Engineer: The site on this bacterial Ig-like domain-containing protein, from an unclassified Pseudomonas, mixes hydrophobic and polar side chains on strands with loops rich in serines and charges. How does a helical minibinder cover the greasy parts while satisfying the polar ones?

The target sequence is: MSTPIVDKPEIILPTEGAEESLRPTFIGTAIIGGKVTVALHDGTVLGSVDVMSSGQWQVPSLSSWEKGKYKVKARQNVGGVDSEWTELRTFTVVG

The 93-residue starting binder is: QEEEEEEEEERAFRQNMQNALESLREADDEKARELELANAFQRMYTLYLLNYKAASPNRRERIYRRYRRLFARMARELGAEEFLERYLKKMEQ

Here is the predicted structure of the unmutated complex.
């Protein structure tokens, strides 16, 4: 008997190594019906959102970020099953 | 149906606009303003491409028309009409 596996979501923006203004928005694709969670590399949750009927998701920033280099990852939950985390996505907030 | 999709697009648009306006309010100089505008338009263009490329041929025209209107609204509301023509050209293939 095998356990269901849920594919990882995709992070599309920011692109790897991108320069971002003070309020980055995370955009990507995932399984319709899923819920995507975006977190910093250390696991700090930045937001969770339902996947739109188009298969897209976006997680806006609630406040301005301090300038600096950041690494984020995402995972999705479909039907109560969590996917693995994506690889880390690096970007820099430059203002 | 497309009605639900359009409602989701409008909500995503408003969320993106609010985020951009807050960031612009905090921009210290013209270069910071230009970066925020470039990021805001890139986000909208990314959403457009993802929707357009995933759609069947008969839905692509409706997606194109909807996003043309959203780009025009964004350019007007952000005071960034100089970006509008650039992105309308990018949308035309």
């Amino acid at each position: 008997m095998s356990t269901p596996i849920v594919d990882k979501p995709e992070i599309i923006l920011p692109t790897e190594g991108a320069e971002e203004s003070l309020r980055p928005t995370f955009i990507g694709t995932a399984i319709i019906g899923g819920k995507v969670t975006v977190a910093l590399h250390d696991g700090t949750v930045l937001g969770s959102v339902d996947v739109m009927s188009s298969g897209q998701w976006q997680v806006p920033s609630l406040s301005s970020w301090e300038k600096g280099k950041y690494k984020v990852k995402a995972r999705q939950n479909v039907g109560g099953v969590d996917s693995e985390w994506t690889e880390l996505r690096t970007f820099t907030v430059v203002g | 149906q497309e009605e639900e999709e359009e409602e989701e697009e409008e909500r995503a648009f408003r969320q993106n606009m609010q985020n951009a306006l807050e960031s612009l309010r905090e921009a210290d100089d013209e270069k910071a303003r230009e970066l925020e505008l470039a990021n805001a338009f890139q986000r909208m263009y990314t959403l457009y491409l993802l929707n357009y490329k995933a759609a069947s041929p008969n839905r692509r025209e409706r997606i194109y028309r909807r996003y043309r209107r959203l780009f025009a609204r964004m350019a007007r509301e952000l005071g960034a009409e100089e970006f509008l023509e650039r992105y309308l050209k990018k949308m035309e293939q």

Analyst: Binder helices 1 and 2 face that surface. Every structure and change in binding here comes from computation, not measurement. Each trial mutates the incumbent, the best binder so far, and is compared with it.

Engineer: What comes of glutamate 36 to valine, threonine 46 to valine and leucine 70 to phenylalanine?

Analyst: Predicted binding is stronger, making this the incumbent. On helix 2, Val46 keeps threonine's contact with target Leu13 and adds Ile12, plausibly because a methyl suits that hydrophobic patch better than a hydroxyl. Val36 gives up a hydrogen bond to target Ser21, and Phe70, on helix 3, makes no lasting target contact. Credit can't be assigned individually.

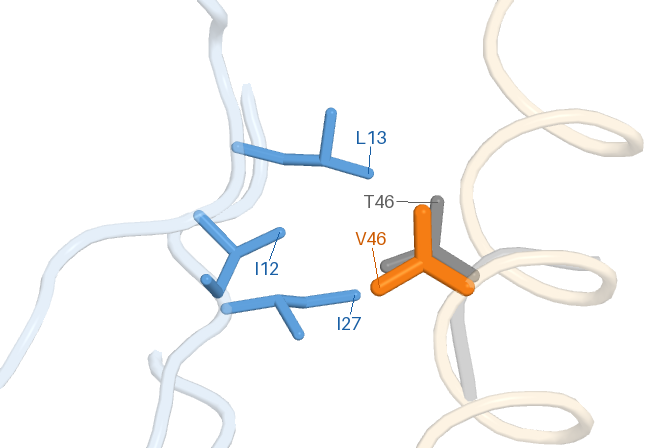
Threonine 46 to valine beside target Ile12, Leu13 and Ile27, with the old side chain gray, the new orange and target residues blue. Each close-up shows one of several predicted models, with close polar atoms joined by dashes; the text counts only contacts that most of the models share.

Engineer: Leucine 35 to asparagine, arginine 43 to glutamine and leucine 47 to alanine?

Analyst: Predicted affinity holds level, so the incumbent stays. Asn35 loosens leucine's contact with target Glu20 and Ser21. Gln43 trades packing on target Leu13 for a hydrogen bond to Thr25, while Ala47 leaves target Ile27 and bonds through backbone to Gln56. Gains and losses may cancel.

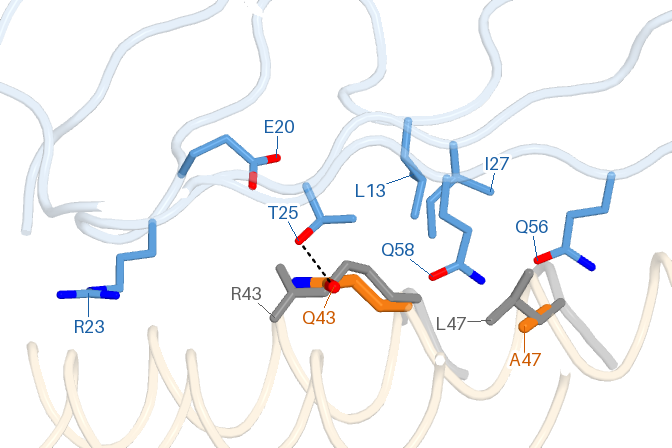
Arginine 43 to glutamine and leucine 47 to alanine near target Leu13, Thr25, Ile27 and Gln56.

Engineer: Glutamate 5 to arginine, serine 23 to alanine and leucine 35 to threonine?

Analyst: The modelled interface is about as good, and nothing carries forward. Position 5 only grazes the target either way, Ala23 settles against target Arg23, and Thr35 covers target Glu20 and Ser21 as leucine does.

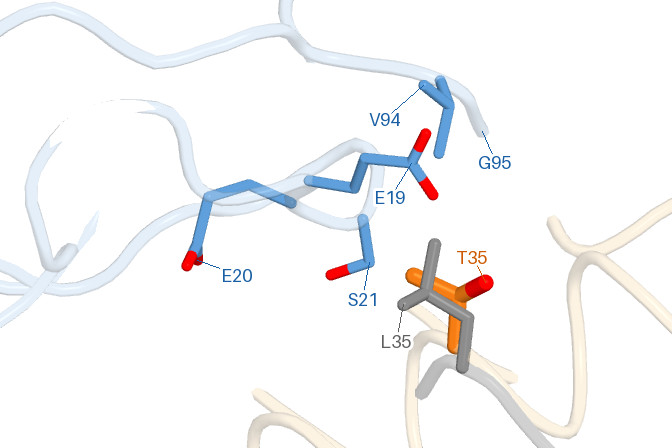
Leucine 35 to threonine near target Glu20 and Ser21.

Engineer: Glutamate 8 to aspartate with leucine 35 to arginine?

Analyst: The pair is expected to help, and both join the incumbent. Asp8, on helix 1, keeps glutamate's hydrogen bonds to target Ser53. Arg35 still lies against target Glu20 and Ser21 but also reaches Val94 and bonds to the Gly95 backbone. A long, positive side chain plausibly suits this acidic neighbourhood.

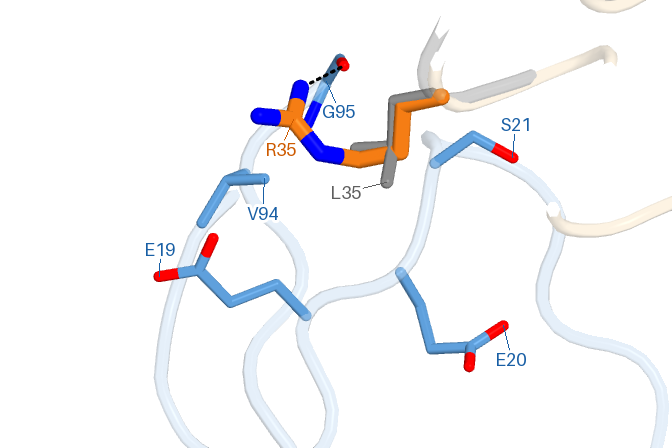
Leucine 35 to arginine with target Glu20, Ser21, Val94 and Gly95.

Engineer: What about asparagine 19 to tyrosine and glutamate 22 to proline?

Analyst: Predicted affinity falls sharply. Tyr19 rests on target Thr25 and Pro60 but loses asparagine's hydrogen bonds to Thr25 and the Arg23 backbone. Pro22 abandons the salt bridge to target Arg23 and, lacking a backbone NH, may distort helix 1.

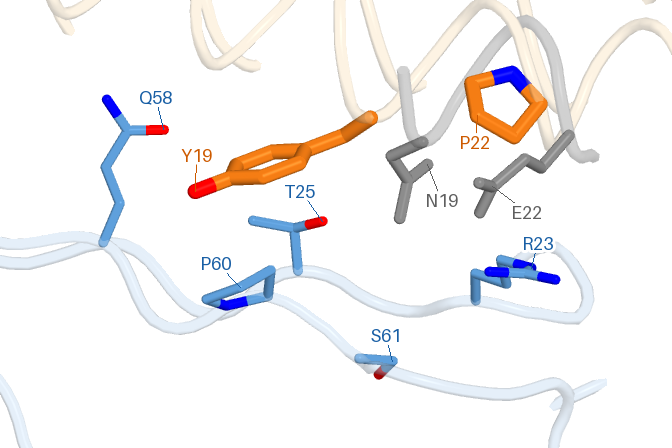
Asparagine 19 to tyrosine and glutamate 22 to proline near target Arg23, Thr25 and Pro60.

Engineer: Asparagine 19 to glutamine and asparagine 39 to glutamine?

Analyst: Predicted binding is essentially unchanged, so neither is kept. Gln19 shifts from target Arg23 and Thr25 to Pro60 and the Ser61 backbone. Gln39 keeps asparagine's bond to the target's Ser21 backbone and adds bonds to that serine's side chain and the Glu19 backbone. One mutation could be offsetting the other.

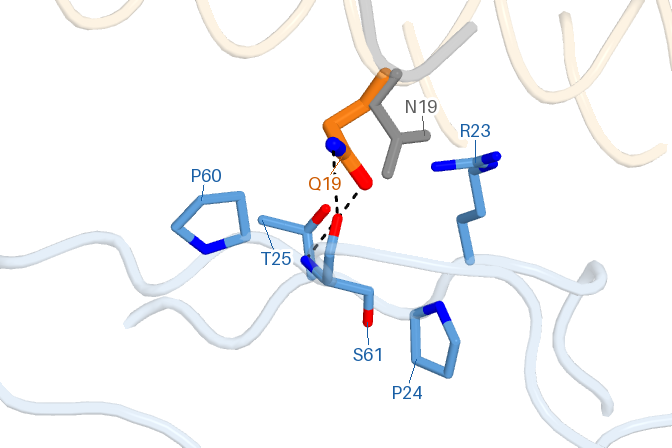
Asparagine 19 to glutamine with target Arg23, Thr25, Pro60 and Ser61.

Engineer: Arginine 35 to leucine, valine 36 to glutamate and asparagine 39 to glutamine?

Analyst: The modelled interface deteriorates badly. Leu35 loses target Glu20, Val94 and Gly95, and Gln39 here touches Glu20 without hydrogen bonding. Glu36 regains its bond to target Ser21, but removing a positive charge and adding a negative one probably suits this acidic loop poorly.

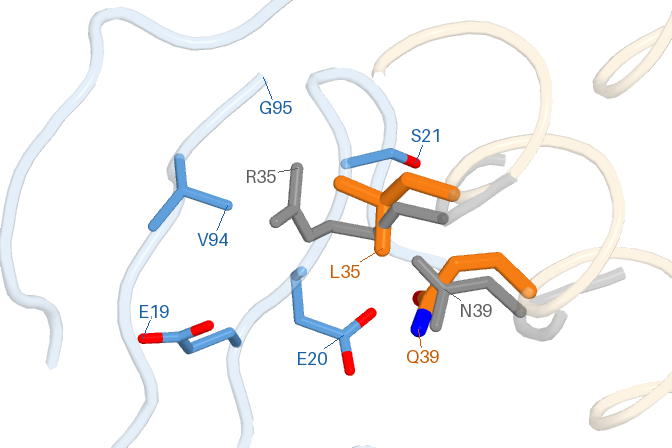
Arginine 35 to leucine and asparagine 39 to glutamine near target Glu20, Ser21, Val94 and Gly95.

Engineer: Glutamine 1 to leucine and arginine 43 to isoleucine?

Analyst: They are expected to hurt. Position 1 loses only a glancing contact. Ile43 keeps target Thr25 and Ile27 but, being shorter than arginine, misses Leu13. Binder Gln15 also loses its bond to target Gln58, which may contribute.

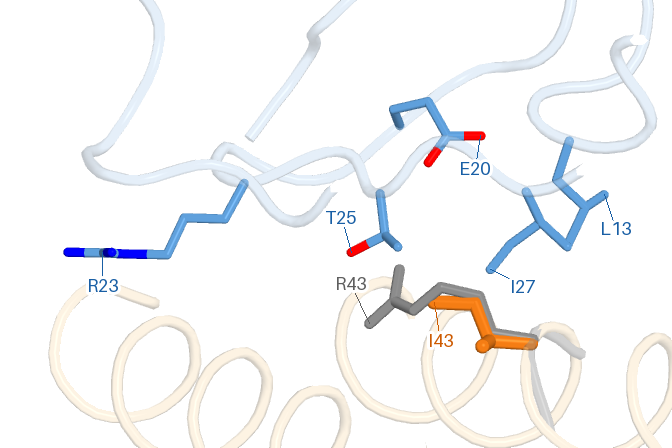
Arginine 43 to isoleucine with target Leu13, Thr25 and Ile27.

Engineer: Aspartate 8 to glutamate, glutamate 22 to leucine and leucine 47 to asparagine?

Analyst: Predicted affinity hardly moves, and the incumbent stands. Either acid at position 8 bonds to target Ser53. Leu22 lies against target Arg23 without the salt bridge, while Asn47 exchanges packing on target Ile27 for hydrogen bonds to Gln56 and Gln58. Position 47 seems to accept either chemistry.

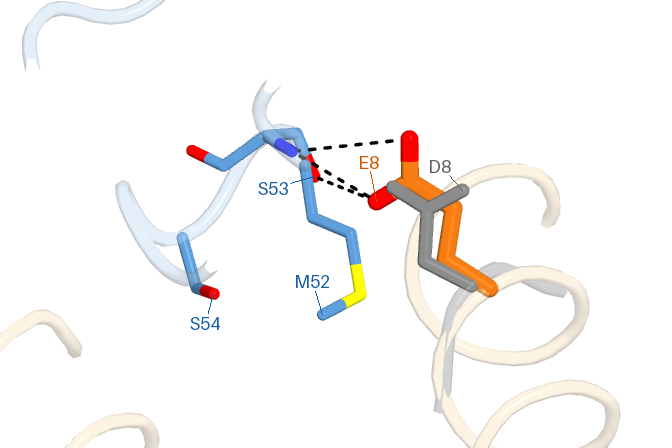
Aspartate 8 to glutamate beside target Met52, Ser53 and Ser54.

Engineer: Glutamate 26 to tyrosine with arginine 43 to glutamine?

Analyst: Predicted binding is much weaker. Tyr26 loses glutamate's salt bridge to target Arg23 and hydrogen bond to Ser64, and binder Glu22 loses its bridge too. Gln43 keeps arginine's packing partners and appeared earlier in a neutral trial, so suspicion falls on position 26.

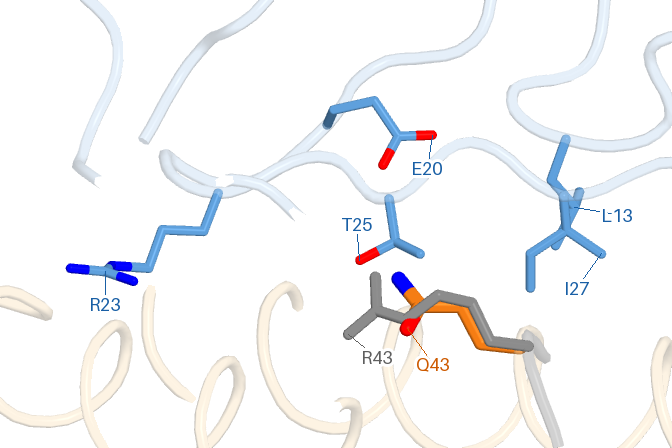
Arginine 43 to glutamine with target Leu13, Thr25 and Ile27.

Engineer: Alanine 12 to serine and valine 36 to histidine?

Analyst: There is a large fall in predicted affinity. Ser12 still bonds to target Gln58 but loses alanine's contact with Met52, and binder Asp8 loses its bonds to target Ser53. His36 packs against target Ser21. The extra hydroxyl may unsettle a close fit, though histidine isn't cleared.

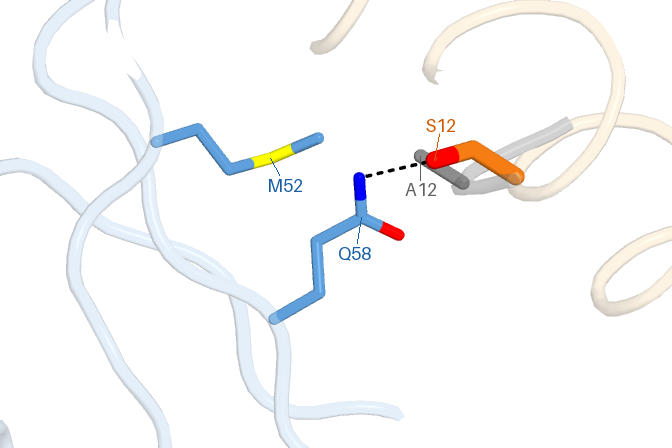
Alanine 12 to serine beside target Met52 and Gln58.

Engineer: Glutamate 5 to arginine, glutamate 26 to tyrosine and glutamine 42 to alanine?

Analyst: These are expected to hurt considerably. Arg5 drops a hydrogen bond to target Ser54, and Ala42 retreats from target Leu13. Tyr26 leans on target Leu22, but the salt bridges to Arg23 vanish again, suggesting that a ring cannot replace the charge.

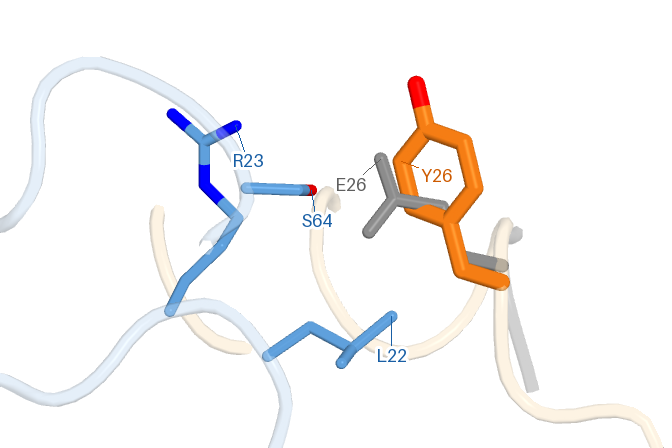
Glutamate 26 to tyrosine with target Leu22, Arg23 and Ser64.

Engineer: Valine 36 to glutamate, glutamine 42 to arginine and asparagine 51 to glutamine?

Analyst: The modelled interface deteriorates severely. Gln51 loses asparagine's hydrogen bonds to target Ser54 and Gln56, perhaps because its amide sits too far out. Arg42 only brushes target Leu13, which binder Arg43 also leaves. Glu36 bonds to target Ser21, again without rescuing the design.

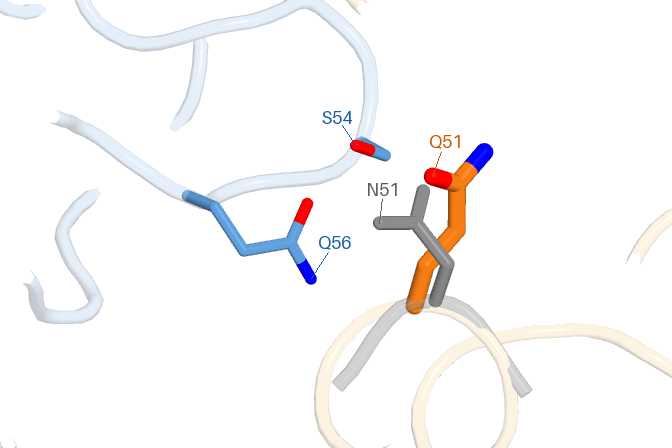
Asparagine 51 to glutamine beside target Ser54 and Gln56.

Engineer: Glutamine 15 to glutamate, glutamate 22 to tryptophan and leucine 50 to glutamine?

Analyst: Predicted binding is weaker. Glu15 keeps the bond to target Gln58, and Trp22 contacts target Arg23 without a salt bridge. Gln50 retains leucine's target neighbours, Ile12, Thr29 and Gln56. Placing an amide against isoleucine may cost something, but the contacts don't settle it.

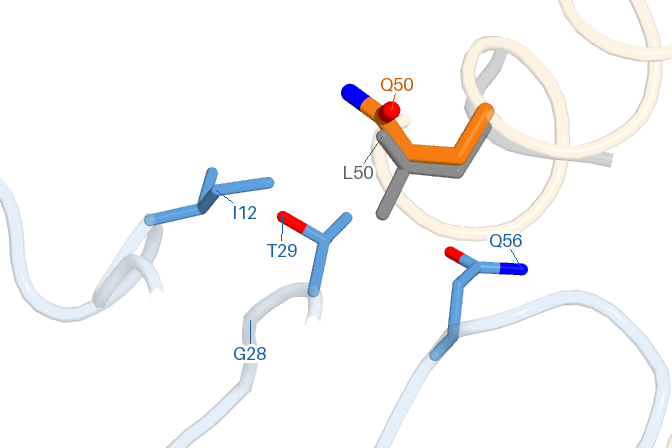
Leucine 50 to glutamine with target Ile12, Thr29 and Gln56.

Engineer: Glutamate 5 to phenylalanine, alanine 12 to proline and glutamate 26 to alanine?

Analyst: Predicted affinity falls steeply. Phe5 trades a bond to target Ser54 for packing on Ser53. Pro12 keeps alanine's contacts but may strain the helix. With Ala26, target Arg23 again loses its salt bridges, so tyrosine's bulk is probably not the whole explanation at position 26.

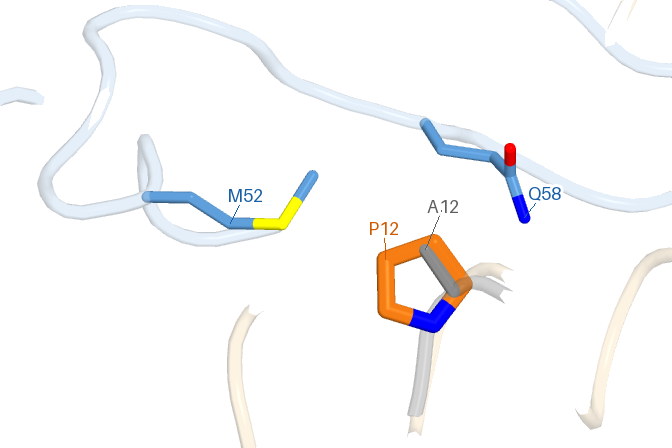
Alanine 12 to proline beside target Met52 and Gln58.

Engineer: Glutamate 9 to glycine, glutamate 22 to leucine and asparagine 39 to glutamine?

Analyst: The modelled interface improves, and all three enter the incumbent. Gln39 reaches further than asparagine, bonding to target Ser21 and the Glu19 backbone while packing against Glu20. Leu22 gives up the salt bridge but stays against target Arg23, and binder Asn16 gains a bond to target Gln58. Position 9 has no lasting target contact either way. Leu22 and Gln39 each appeared in neutral trials, so the combination may matter.

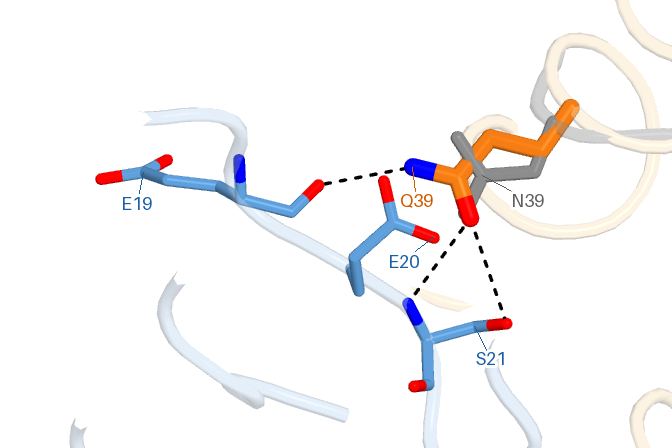
Asparagine 39 to glutamine with target Glu19, Glu20 and Ser21.

Engineer: Aspartate 8 to phenylalanine and arginine 43 to tyrosine?

Analyst: The pair is expected to hurt. Tyr43 keeps arginine's packing and adds bonds to target Glu20 and the Thr25 backbone. However, Phe8 forfeits the bonds to target Ser53 and moves against Gln58, which loses its bonds to binder Ala12, Gln15 and Asn16. The ring plausibly disrupts that network.

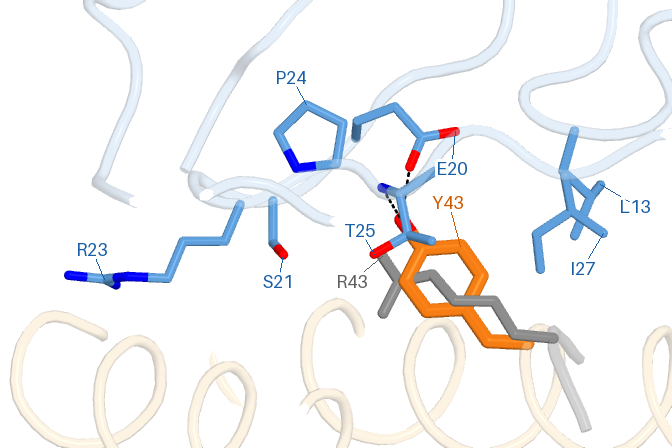
Arginine 43 to tyrosine with target Leu13, Glu20, Pro24, Thr25 and Ile27.

Engineer: Aspartate 8 to proline, glutamine 15 to phenylalanine and leucine 22 to lysine?

Analyst: Predicted binding is far weaker. Pro8 lets go of target Met52 and Ser53, Phe15 cannot replace glutamine's bond to target Gln58, and Lys22 brings a like charge close to target Arg23. Any of these could contribute.

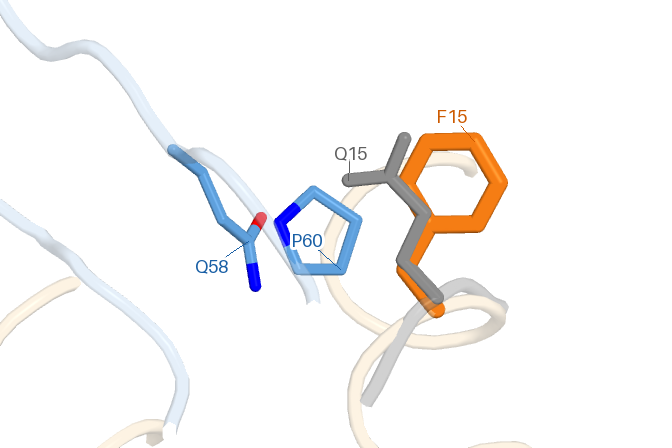
Glutamine 15 to phenylalanine beside target Gln58 and Pro60.

Engineer: Glutamate 4 to leucine, asparagine 19 to tryptophan and arginine 35 to threonine?

Analyst: The modelled interface deteriorates greatly. Leu4 slips away from target Ser53, and Trp19 keeps a bond to the target's Arg23 backbone but loses Thr25. Thr35 gives up target Glu20, Val94 and Gly95, consistent with arginine's reach mattering.

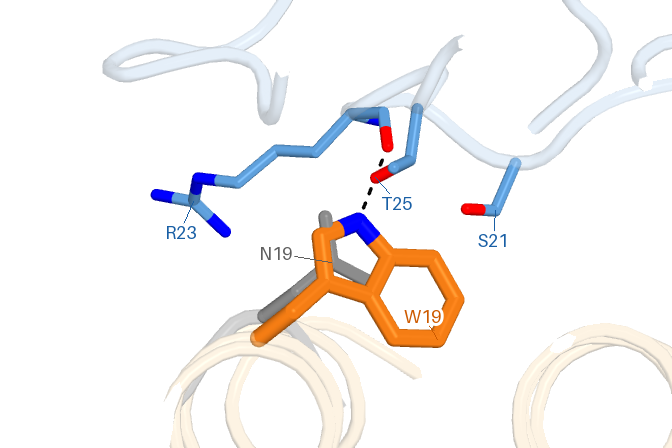
Asparagine 19 to tryptophan with target Ser21, Arg23 and Thr25.

Engineer: Which design is best overall?

Analyst: The incumbent carrying Asp8, Gly9, Leu22, Arg35, Val36, Gln39, Val46 and Phe70. Its predicted binding is far stronger than the starting binder's, and its interface is modelled with confidence.

Its sequence is: QEEEEEEDGERAFRQNMQNALLSLREADDEKARERVLAQAFQRMYVLYLLNYKAASPNRRERIYRRYRRFFARMARELGAEEFLERYLKKMEQ

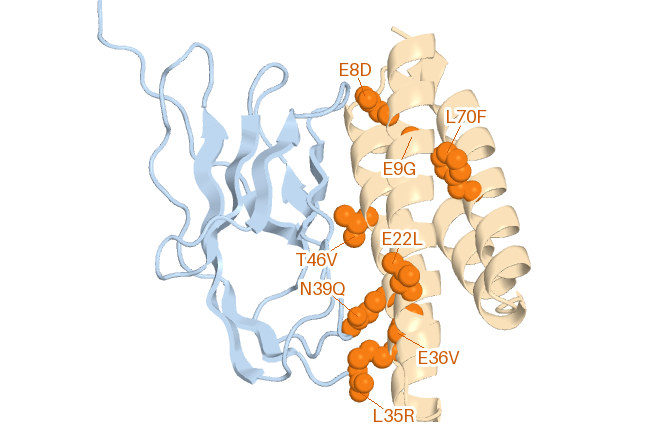
The final complex, with the target pale blue, the binder pale orange and side chains that differ from the start as orange spheres.

Engineer: So what does this target want from a binder?

Analyst: On helix 1, the predictions favor an acid at position 8 for target Ser53, alanine at 12 and amides at 15 and 16 around target Gln58, and asparagine at 19 for target Thr25. Target Arg23 is best met by binder Glu26, with leucine or glutamate at 22.

On helix 2, they favor Arg35 reaching target Val94 and Gly95, with Val36 alongside and Gln39 bonding to the target's Glu19 to Ser21 loop. Binder Gln42, Arg43, Val46, Leu47 and Leu50 cover the patch formed by target Ile12, Leu13 and Ile27, while binder Asn51 bonds to target Ser54 and Gln56.

Because the mutations come in groups, individual preferences remain inferences. Still, the predictions argue against prolines in helix 1, aromatic rings replacing the hydrogen-bonding residues at 8, 15 and 19, a positive charge at 22, an acid at 36, and giving up Glu26 or Arg35.